# Weighing substitutions in a nanobody against a DUF4160 protein

The target is a DUF4160 domain-containing protein, and its sequence here may cover only one domain.

Target sequence: MPTIALFFGMVVQMYWRDHAPPHFHVFYQGYEGSIAIETGELIAGNLPKTAKRLLRDWTATHRTELLENWDRGRLQMPFNSIQGADYDD

Starting nanobody (VHH): QVQLQESGGGLVQPGGSLRLSCAASGFLDGVAEMSWVRQAPGEGREWVSSIFLESGLIFYAKSVKGRFTIARDNVKNTLYLLMDSLKSDDTAVYYCAKDTGFGPGAPDSWGQGTQVTVSS

Predicted complex (target, then binder):
């Protein structure tokens, strides 16, 4: 179960699926949700409002890296780690 | 157990249109996503479009956006894929899939597929 980012207590994981849009999973404070990479929006599960807002912004910032990881998953390659939302700009 | 039956495929000229149907039999309790996936000869499966049943969010692969439309008829328990402006690259077997979770692996179920052929 590959973790690709960890920040603010959010565990971000990815695994490729041939029947879904590019997405990732987030585990946070007992919640679980899936986020579409294209929009940064919750597509399944449930997450607190502040987590959803942070993940939308983080997704927009790292969209290219997230999509590269999706392609790596499709090709059965190791994922790259992505910098969390907890760093300074 | 839900069974899915695709139909509506056929032979069509470039620029033509088709409507695919996916009839679901049985219970759809807990289904999170229904999707269309295609497989061209000698290639892996390619995700085409999804609808997420709780949120209503709809997504399209870049290769089909603007040309294909996913739609659902709740009364008939049927998923559709309306395909316009078809190209030879759209030639494939099209599968309907449903999934109740987002864990690794195959979808909960999918049908046997329907062939779409866009002739040159």
């Amino acid at each position: 179960m590959p973790t690709i980012a960890l920040f603010f207590g959010m565990v971000v994981q990815m695994y490729w699926r041939d029947h879904a849009p590019p997405h990732f999973h987030v585990f946070y404070q007992g919640y679980e949700g899936s986020i579409a990479i294209e929009t940064g929006e919750l597509i399944a599960g449930n997450l607190p409002k502040t987590a959803k807002r942070l993940l939308r912004d983080w997704t927009a910032t790292h969209r290219t890296e997230l999509l590269e990881n999706w392609d790596r998953g499709r090709l059965q390659m190791p994922f790259n780690s992505i910098q969390g939302a907890d760093y300074d700009d | 157990q839900v069974q899915l039956q695709e139909s509506g495929g056929g032979l069509v000229q470039p620029g033509g249109s088709l409507r695919l149907s996916c009839a679901a039999s049985g219970f759809l309790d807990g289904v999170a996503e229904m999707s269309w996936v295609r497989q061209a000869p000698g290639e892996g499966r390619e995700w085409v479009s999804s609808i997420f049943l709780e949120s209503g969010l709809i997504f399209y692969a870049k290769s089909v956006k603007g040309r294909f439309t996913i739609a659902r008829d709740n009364v008939k328990n049927t998923l559709y894929l309306l395909m316009d402006s078809l190209k030879s690259d759209d030639t494939a077997v099209y599968y309907c899939a449903k999934d109740t979770g987002f864990g690794p692996g195959a979808p909960d179920s999918w049908g046997q597929g329907t062939q779409v052929t866009v002739s040159s």

The site combines a target loop, Arg17 through Pro22, with nearby residues including Tyr15, His23, Glu38 and Ile43. Numbering is sequential along each chain and follows no antibody scheme. All structures and outcomes come from a predictive model, so real binding may differ.

Each candidate changes only the nanobody and is compared with the baseline, the best design so far.

## 1. Leucine in place of Phe102

Predicted binding is stronger with leucine at this CDR3 position. Phenylalanine lies against target Arg17, His23, His25 and Ala44, with backbone hydrogen bonds to target Tyr15 and His25. Leucine instead meets target Ser34 and Ala44. The contacts alone do not explain the gain, though a smaller hydrophobic group may fit more easily. Leu102 joins the baseline.

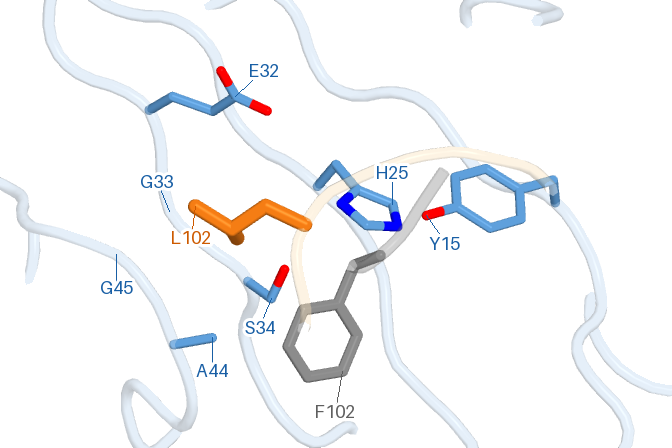
Leucine (orange) in place of Phe102 (gray), with target residues in blue, including Tyr15, His25, Ser34 and Ala44. The close-ups each come from a single predicted structure, whose polar contacts are dashed; only those that persist from model to model count as bonds in the text.

## 2. Tryptophan in place of Phe52

This CDR2 substitution is predicted to be severely damaging. Phenylalanine rests on a hydrophobic patch formed by target Pro21 and Ile43. With tryptophan, the nanobody cannot be placed reliably, perhaps because the larger ring does not fit.

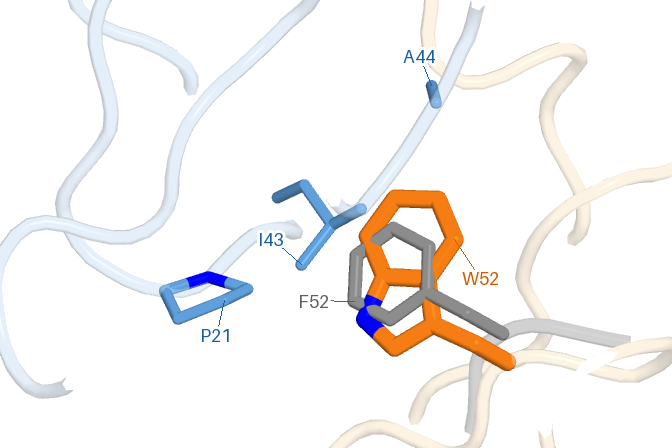
Tryptophan in place of Phe52, with target Pro21, Ile43 and Ala44.

## 3. Threonine in place of Ser50

Threonine at this CDR2 position weakens predicted binding. Serine only grazes target His19, Ala20 and Pro21, whereas threonine presses on that proline. Nanobody Glu33 gains a salt bridge to target Arg17, but contacts with target Tyr15, Ala20 and Glu41 are lost. The added methyl group may push its neighbors out of position.

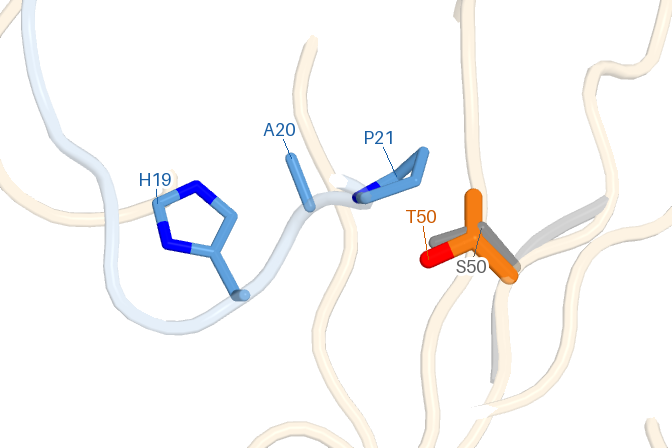
Threonine in place of Ser50, with target His19, Ala20 and Pro21.

## 4. Tyrosine in place of Ser50

Predicted binding is far weaker, and no dependable pose emerges. Serine sits just within reach of target His19, Ala20 and Pro21, so there is probably too little room for an aromatic ring.

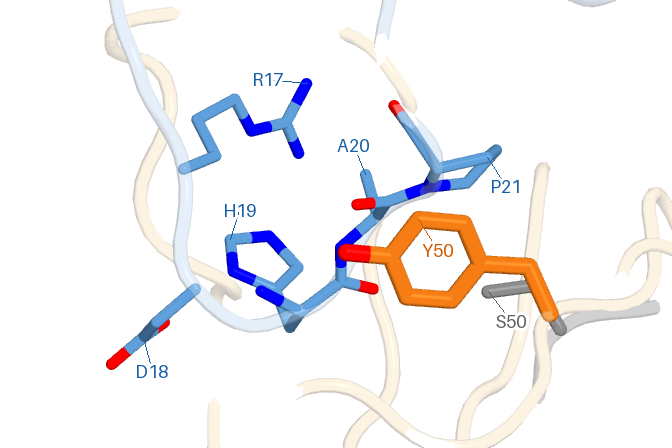
Tyrosine in place of Ser50, overlaid on the baseline pose with target Arg17 through Pro21.

## 5. Serine in place of Gly101

This CDR3 substitution is predicted to be tolerated, with no clear gain. Both residues hydrogen-bond to target Arg17 through the backbone, an interaction that needs no side chain. Nanobody Trp110 loses its contact with target Asp18 at little apparent cost. The baseline keeps glycine.

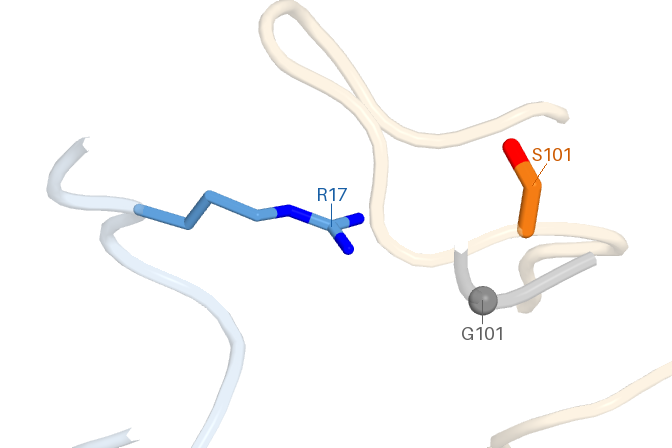
Serine in place of Gly101, with target Arg17.

## 6. Asparagine in place of Ser35

Asparagine here in CDR1 makes predicted binding much weaker. Serine hydrogen-bonds to the backbone of target His19, a residue that asparagine hardly contacts. Other nanobody residues lose contacts with target Tyr15, Arg17 and Ala20. Although both side chains are polar, the longer amide seems unable to reproduce the hydroxyl's geometry.

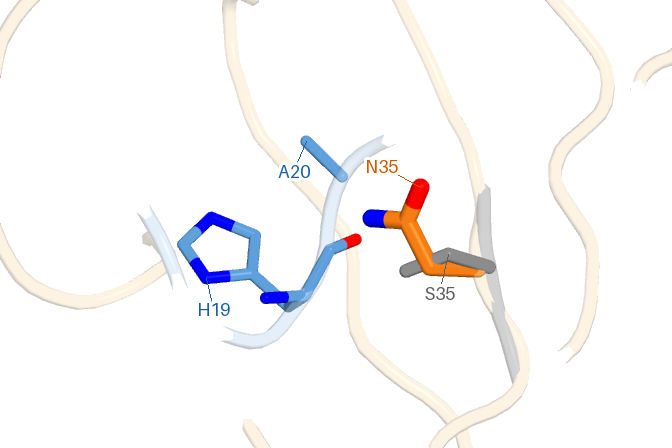
Asparagine in place of Ser35, with target His19 and Ala20.

## 7. Aspartate in place of Glu33, glycine in place of Ser35

Together, these substitutions are predicted to be highly damaging. In the baseline, Glu33 leans on target Ala20 and Ser35 bonds to the backbone of target His19. Shortening both leaves no trustworthy pose, and this candidate alone cannot separate their effects.

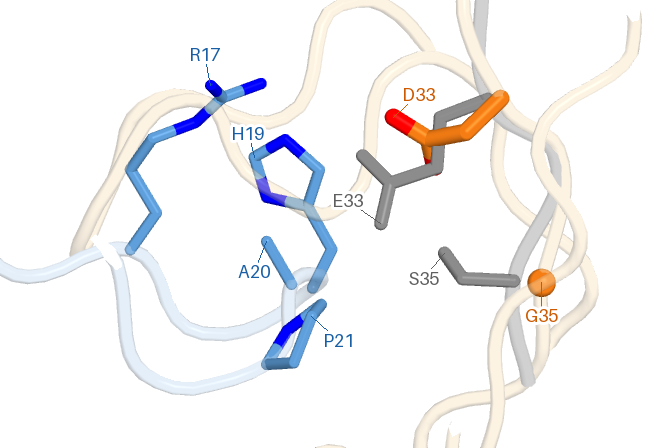
Aspartate in place of Glu33 and glycine in place of Ser35, overlaid on the baseline pose with target Arg17, His19, Ala20 and Pro21.

## 8. Glycine in place of Ser35

With glycine alone, predicted binding is weaker. The bond to target His19 disappears with the hydroxyl, and nanobody Gly103 loses its bond to target Tyr15. New contacts with target Asp18, Glu32 and Ser34 apparently do not compensate. The setback is smaller than in candidate 7, suggesting that aspartate adds to the damage there.

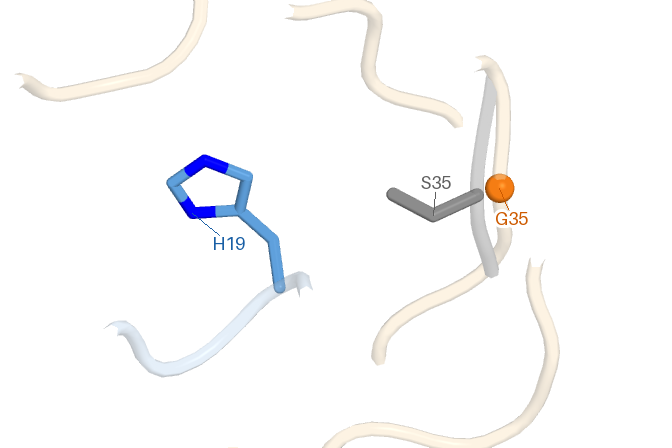
Glycine in place of Ser35, with target His19.

## 9. Leucine in place of Ala106

Leucine at this CDR3 position is predicted to be damaging. Alanine brushes target His19, while leucine finds no lasting partner. The backbone bond from nanobody Gly101 moves from target Arg17 to target Ser34, so the extra bulk may rearrange the loop.

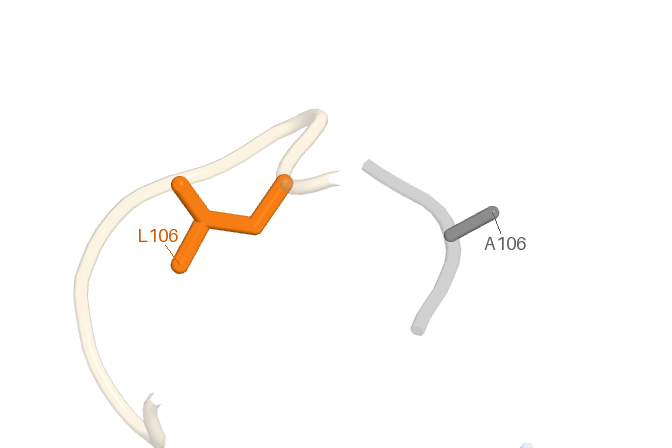
Leucine in place of Ala106, with the baseline overlaid on the new pose and no target residue near enough to draw.

## 10. Asparagine in place of Ser55, tyrosine in place of Asp99

The pair gives weaker predicted binding. In CDR2, serine has no stable target contact, and asparagine adds a hydrogen bond to the backbone of target Leu42. In CDR3, tyrosine keeps aspartate's hydrogen bond to target His19 and also lies against it, but gives up the salt bridge to target Arg17. Lost charge pairing or added bulk could be responsible, but neither substitution is tested alone.

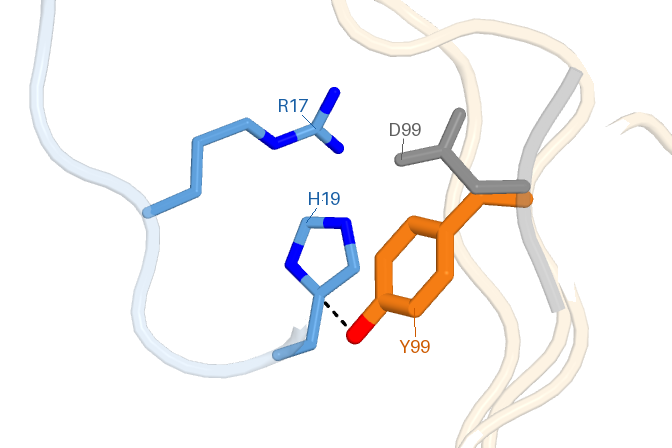
Tyrosine in place of Asp99, with target Arg17 and His19.

## 11. Glutamate in place of Thr100

Predicted binding is essentially unchanged. Neither residue at this CDR3 position holds on to the target. Nearby, nanobody Ala106 and Asp108 gain polar contacts with target Arg17, and Asp108 bonds to target His19 as nanobody Pro107 leaves it. These shifts seem to balance, and threonine stays.

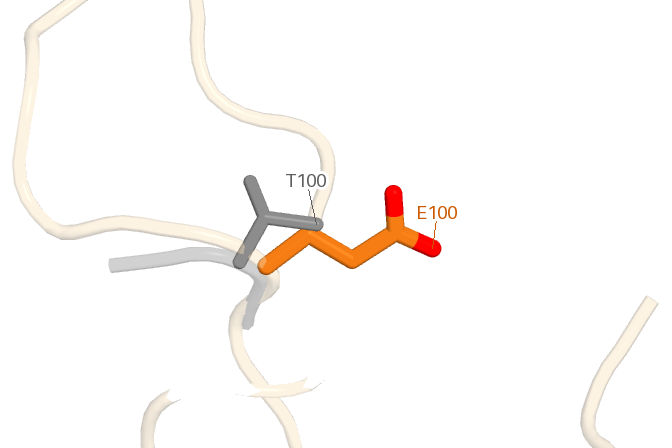
Glutamate in place of Thr100, with no target residue near enough to draw.

## 12. Arginine in place of Phe52

Arginine sharply weakens predicted binding and leaves the pose uncertain. A charged side chain is probably a poor substitute for an aromatic ring against nonpolar target Pro21 and Ile43.

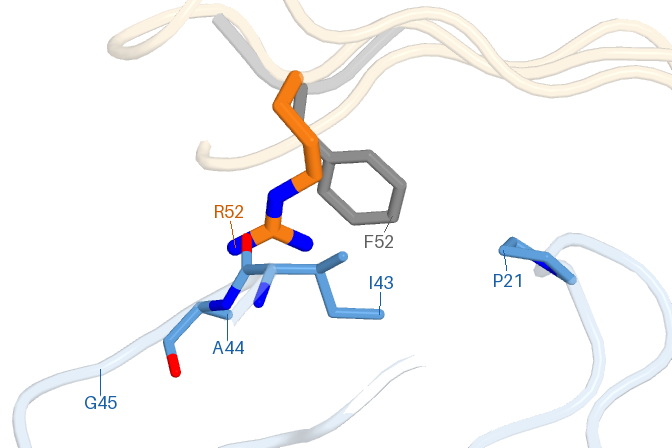
Arginine in place of Phe52, overlaid on the baseline pose with target Pro21, Ile43, Ala44 and Gly45.

## 13. Leucine in place of Glu33

Leucine is predicted to be tolerated, without improving on the baseline. It rests on target Ala20 as glutamate does, suggesting that this contact needs no charge. Elsewhere, gains such as nanobody Trp47 meeting target Pro22 accompany losses such as the bond from nanobody Gly101 to target Arg17. Leucine is not carried forward.

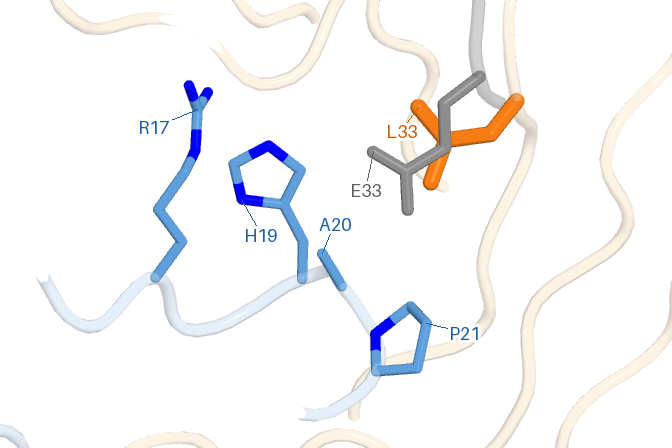
Leucine in place of Glu33, with target Arg17, His19, Ala20 and Pro21.

## 14. Methionine in place of Phe52

Predicted binding is weaker with methionine. It reaches target Pro21 and Ile43, as phenylalanine does, while polar contacts around target Arg17 rearrange. Taken with tryptophan and arginine, this suggests that the patch prefers a flat, nonpolar ring of moderate size.

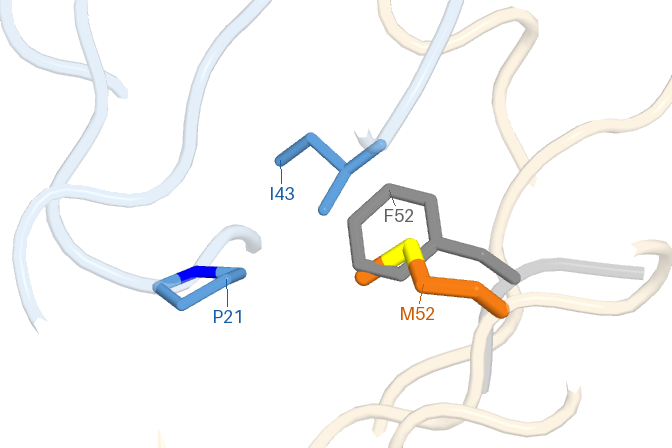
Methionine in place of Phe52, with target Pro21 and Ile43.

## 15. Phenylalanine in place of Glu33, alanine in place of Asp99

This combination is predicted to be advantageous. Phenylalanine keeps glutamate's contact with target Ala20 and extends to target His19. Alanine surrenders the salt bridge to target Arg17 and the hydrogen bond to target His19. Among other shifts, the backbone of nanobody Ala106 now bonds to that arginine.

Better nonpolar coverage of the target loop may outweigh the lost polar contacts, though neither substitution can be credited alone. Both enter the baseline.

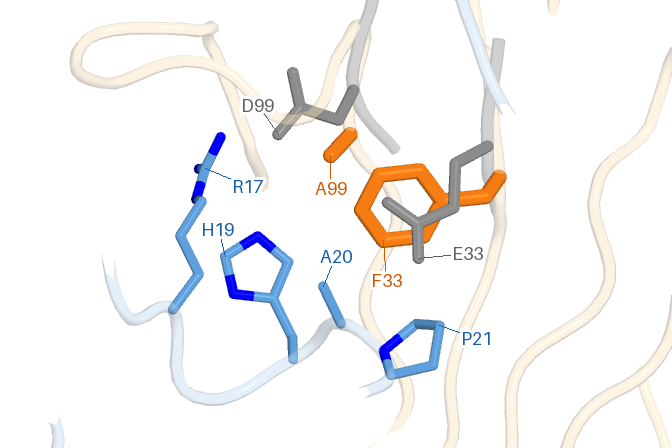
Phenylalanine in place of Glu33 and alanine in place of Asp99, with target Arg17, His19, Ala20 and Pro21.

## 16. Glutamate in place of Leu102

Predicted binding becomes much weaker. In the current baseline, leucine sits against target His23 and Ile43. Glutamate retains the histidine contact and hydrogen-bonds to target Ser34, but loses the isoleucine. The new bond probably cannot repay the cost of partly burying a charge.

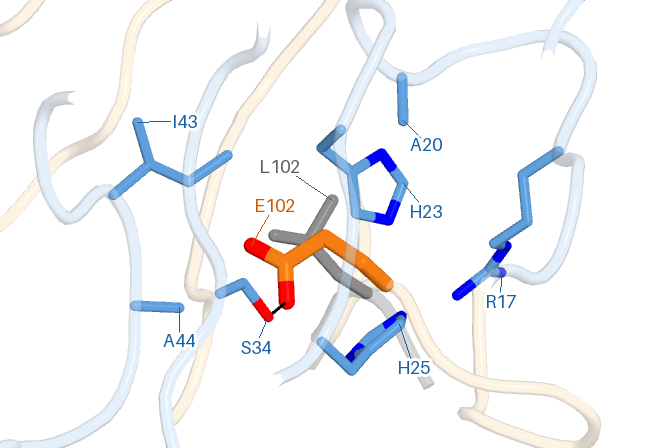
Glutamate in place of Leu102, with target residues including His23, Ser34 and Ile43.

## 17. Alanine in place of Asp108

Alanine at this CDR3 position strengthens predicted binding. Aspartate forms a salt bridge with target Arg17 and both touches and hydrogen-bonds to target His19. Alanine keeps only the packing against the histidine, while the backbone of nanobody Leu102 gains a bond to the arginine. Stripping water from the carboxylate may cost more than its bonds return. Ala108 is carried forward.

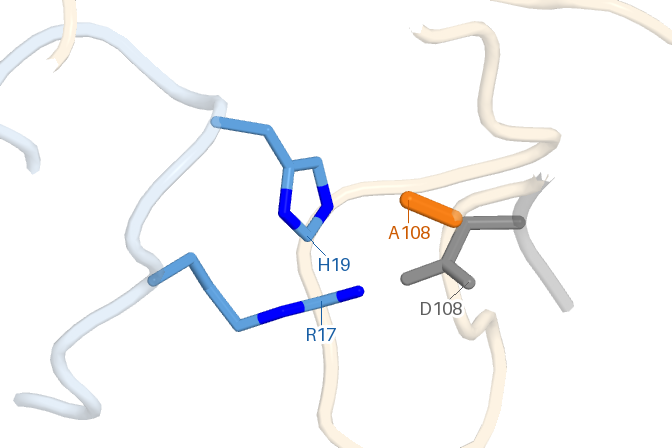
Alanine in place of Asp108, with target Arg17 and His19.

## 18. Glutamine in place of Ala108

Glutamine is predicted to be damaging. It preserves alanine's packing against target His19 and adds hydrogen bonds to target Arg17 and His19. Like aspartate, it makes more bonds than alanine yet fares worse, which suggests that a small nonpolar group suits this spot.

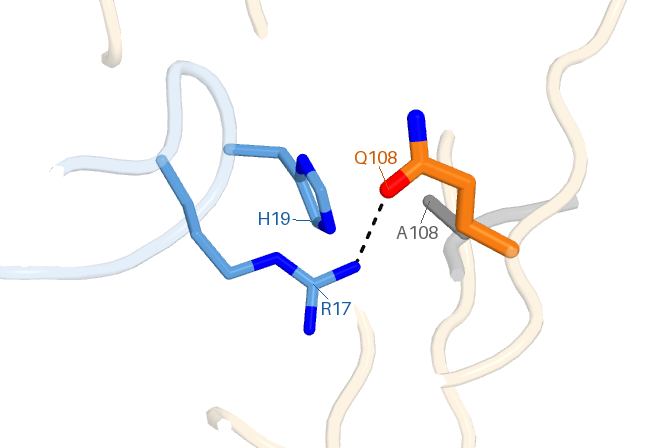
Glutamine in place of Ala108, with target Arg17 and His19.

## 19. Phenylalanine in place of Ser50

With phenylalanine, predicted binding is far weaker and no reliable complex emerges. Serine's light contact with target His19, Ala20 and Pro21 apparently leaves no cavity to fill: threonine hurts, and both aromatic residues hurt more.

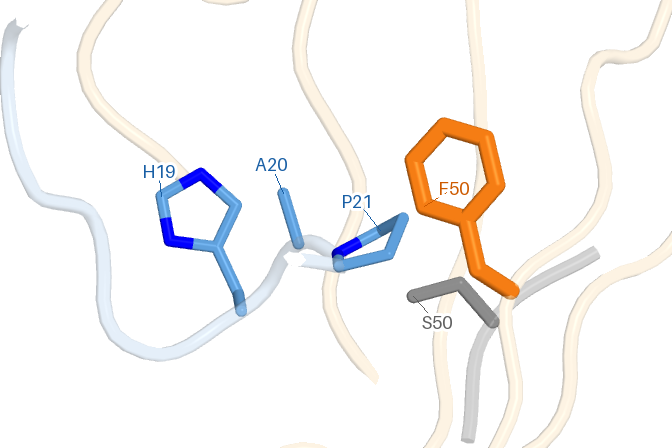
Phenylalanine in place of Ser50, overlaid on the baseline pose with target His19, Ala20 and Pro21.

## The resulting design

Candidate 17 is the best overall, carrying Phe33, Ala99, Leu102 and Ala108. Its predicted binding is much stronger than that of the starting nanobody, and its interface is modelled with confidence.

Final sequence: QVQLQESGGGLVQPGGSLRLSCAASGFLDGVAFMSWVRQAPGEGREWVSSIFLESGLIFYAKSVKGRFTIARDNVKNTLYLLMDSLKSDDTAVYYCAKATGLGPGAPASWGQGTQVTVSS

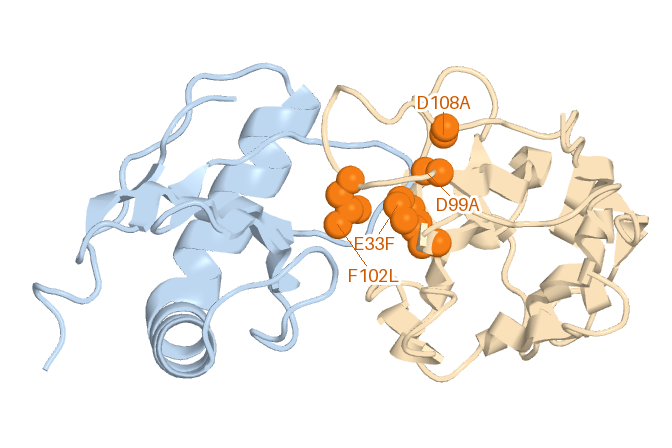
The final complex, with the target in pale blue, the nanobody in pale orange and side chains that differ from the start as orange spheres.

## What this target wants from a binder

The predictions favor a largely nonpolar cradle around target His19 and Ala20, built from nanobody Phe33, Val37, Trp47, Ala108 and Trp110. Within it, Ser35 supplies a short hydroxyl to the target backbone. Alanine is favored at nanobody position 108, and at 99 when paired with Phe33.

Target Pro21 and Ile43 call for hydrophobic partners. Nanobody Phe52 and Phe59 cover both, while Leu57 and Leu102 add contact with the isoleucine. Target Arg17 is held by the backbone of nanobody residues 102, 103 and 106, and nanobody Pro104 rests on target Met1 and Tyr15. Salt bridges link nanobody Arg45 to target Asp18 and nanobody Lys65 to target Glu38, though no candidate tests them.

On the nanobody, the predictions argue against enlarging Ser50 or Ala106, replacing Ser35 or Phe52, and placing glutamate at 102 or larger polar residues at 108. At this site, they generally favor side chains that fit the available space over those that simply add hydrogen bonds.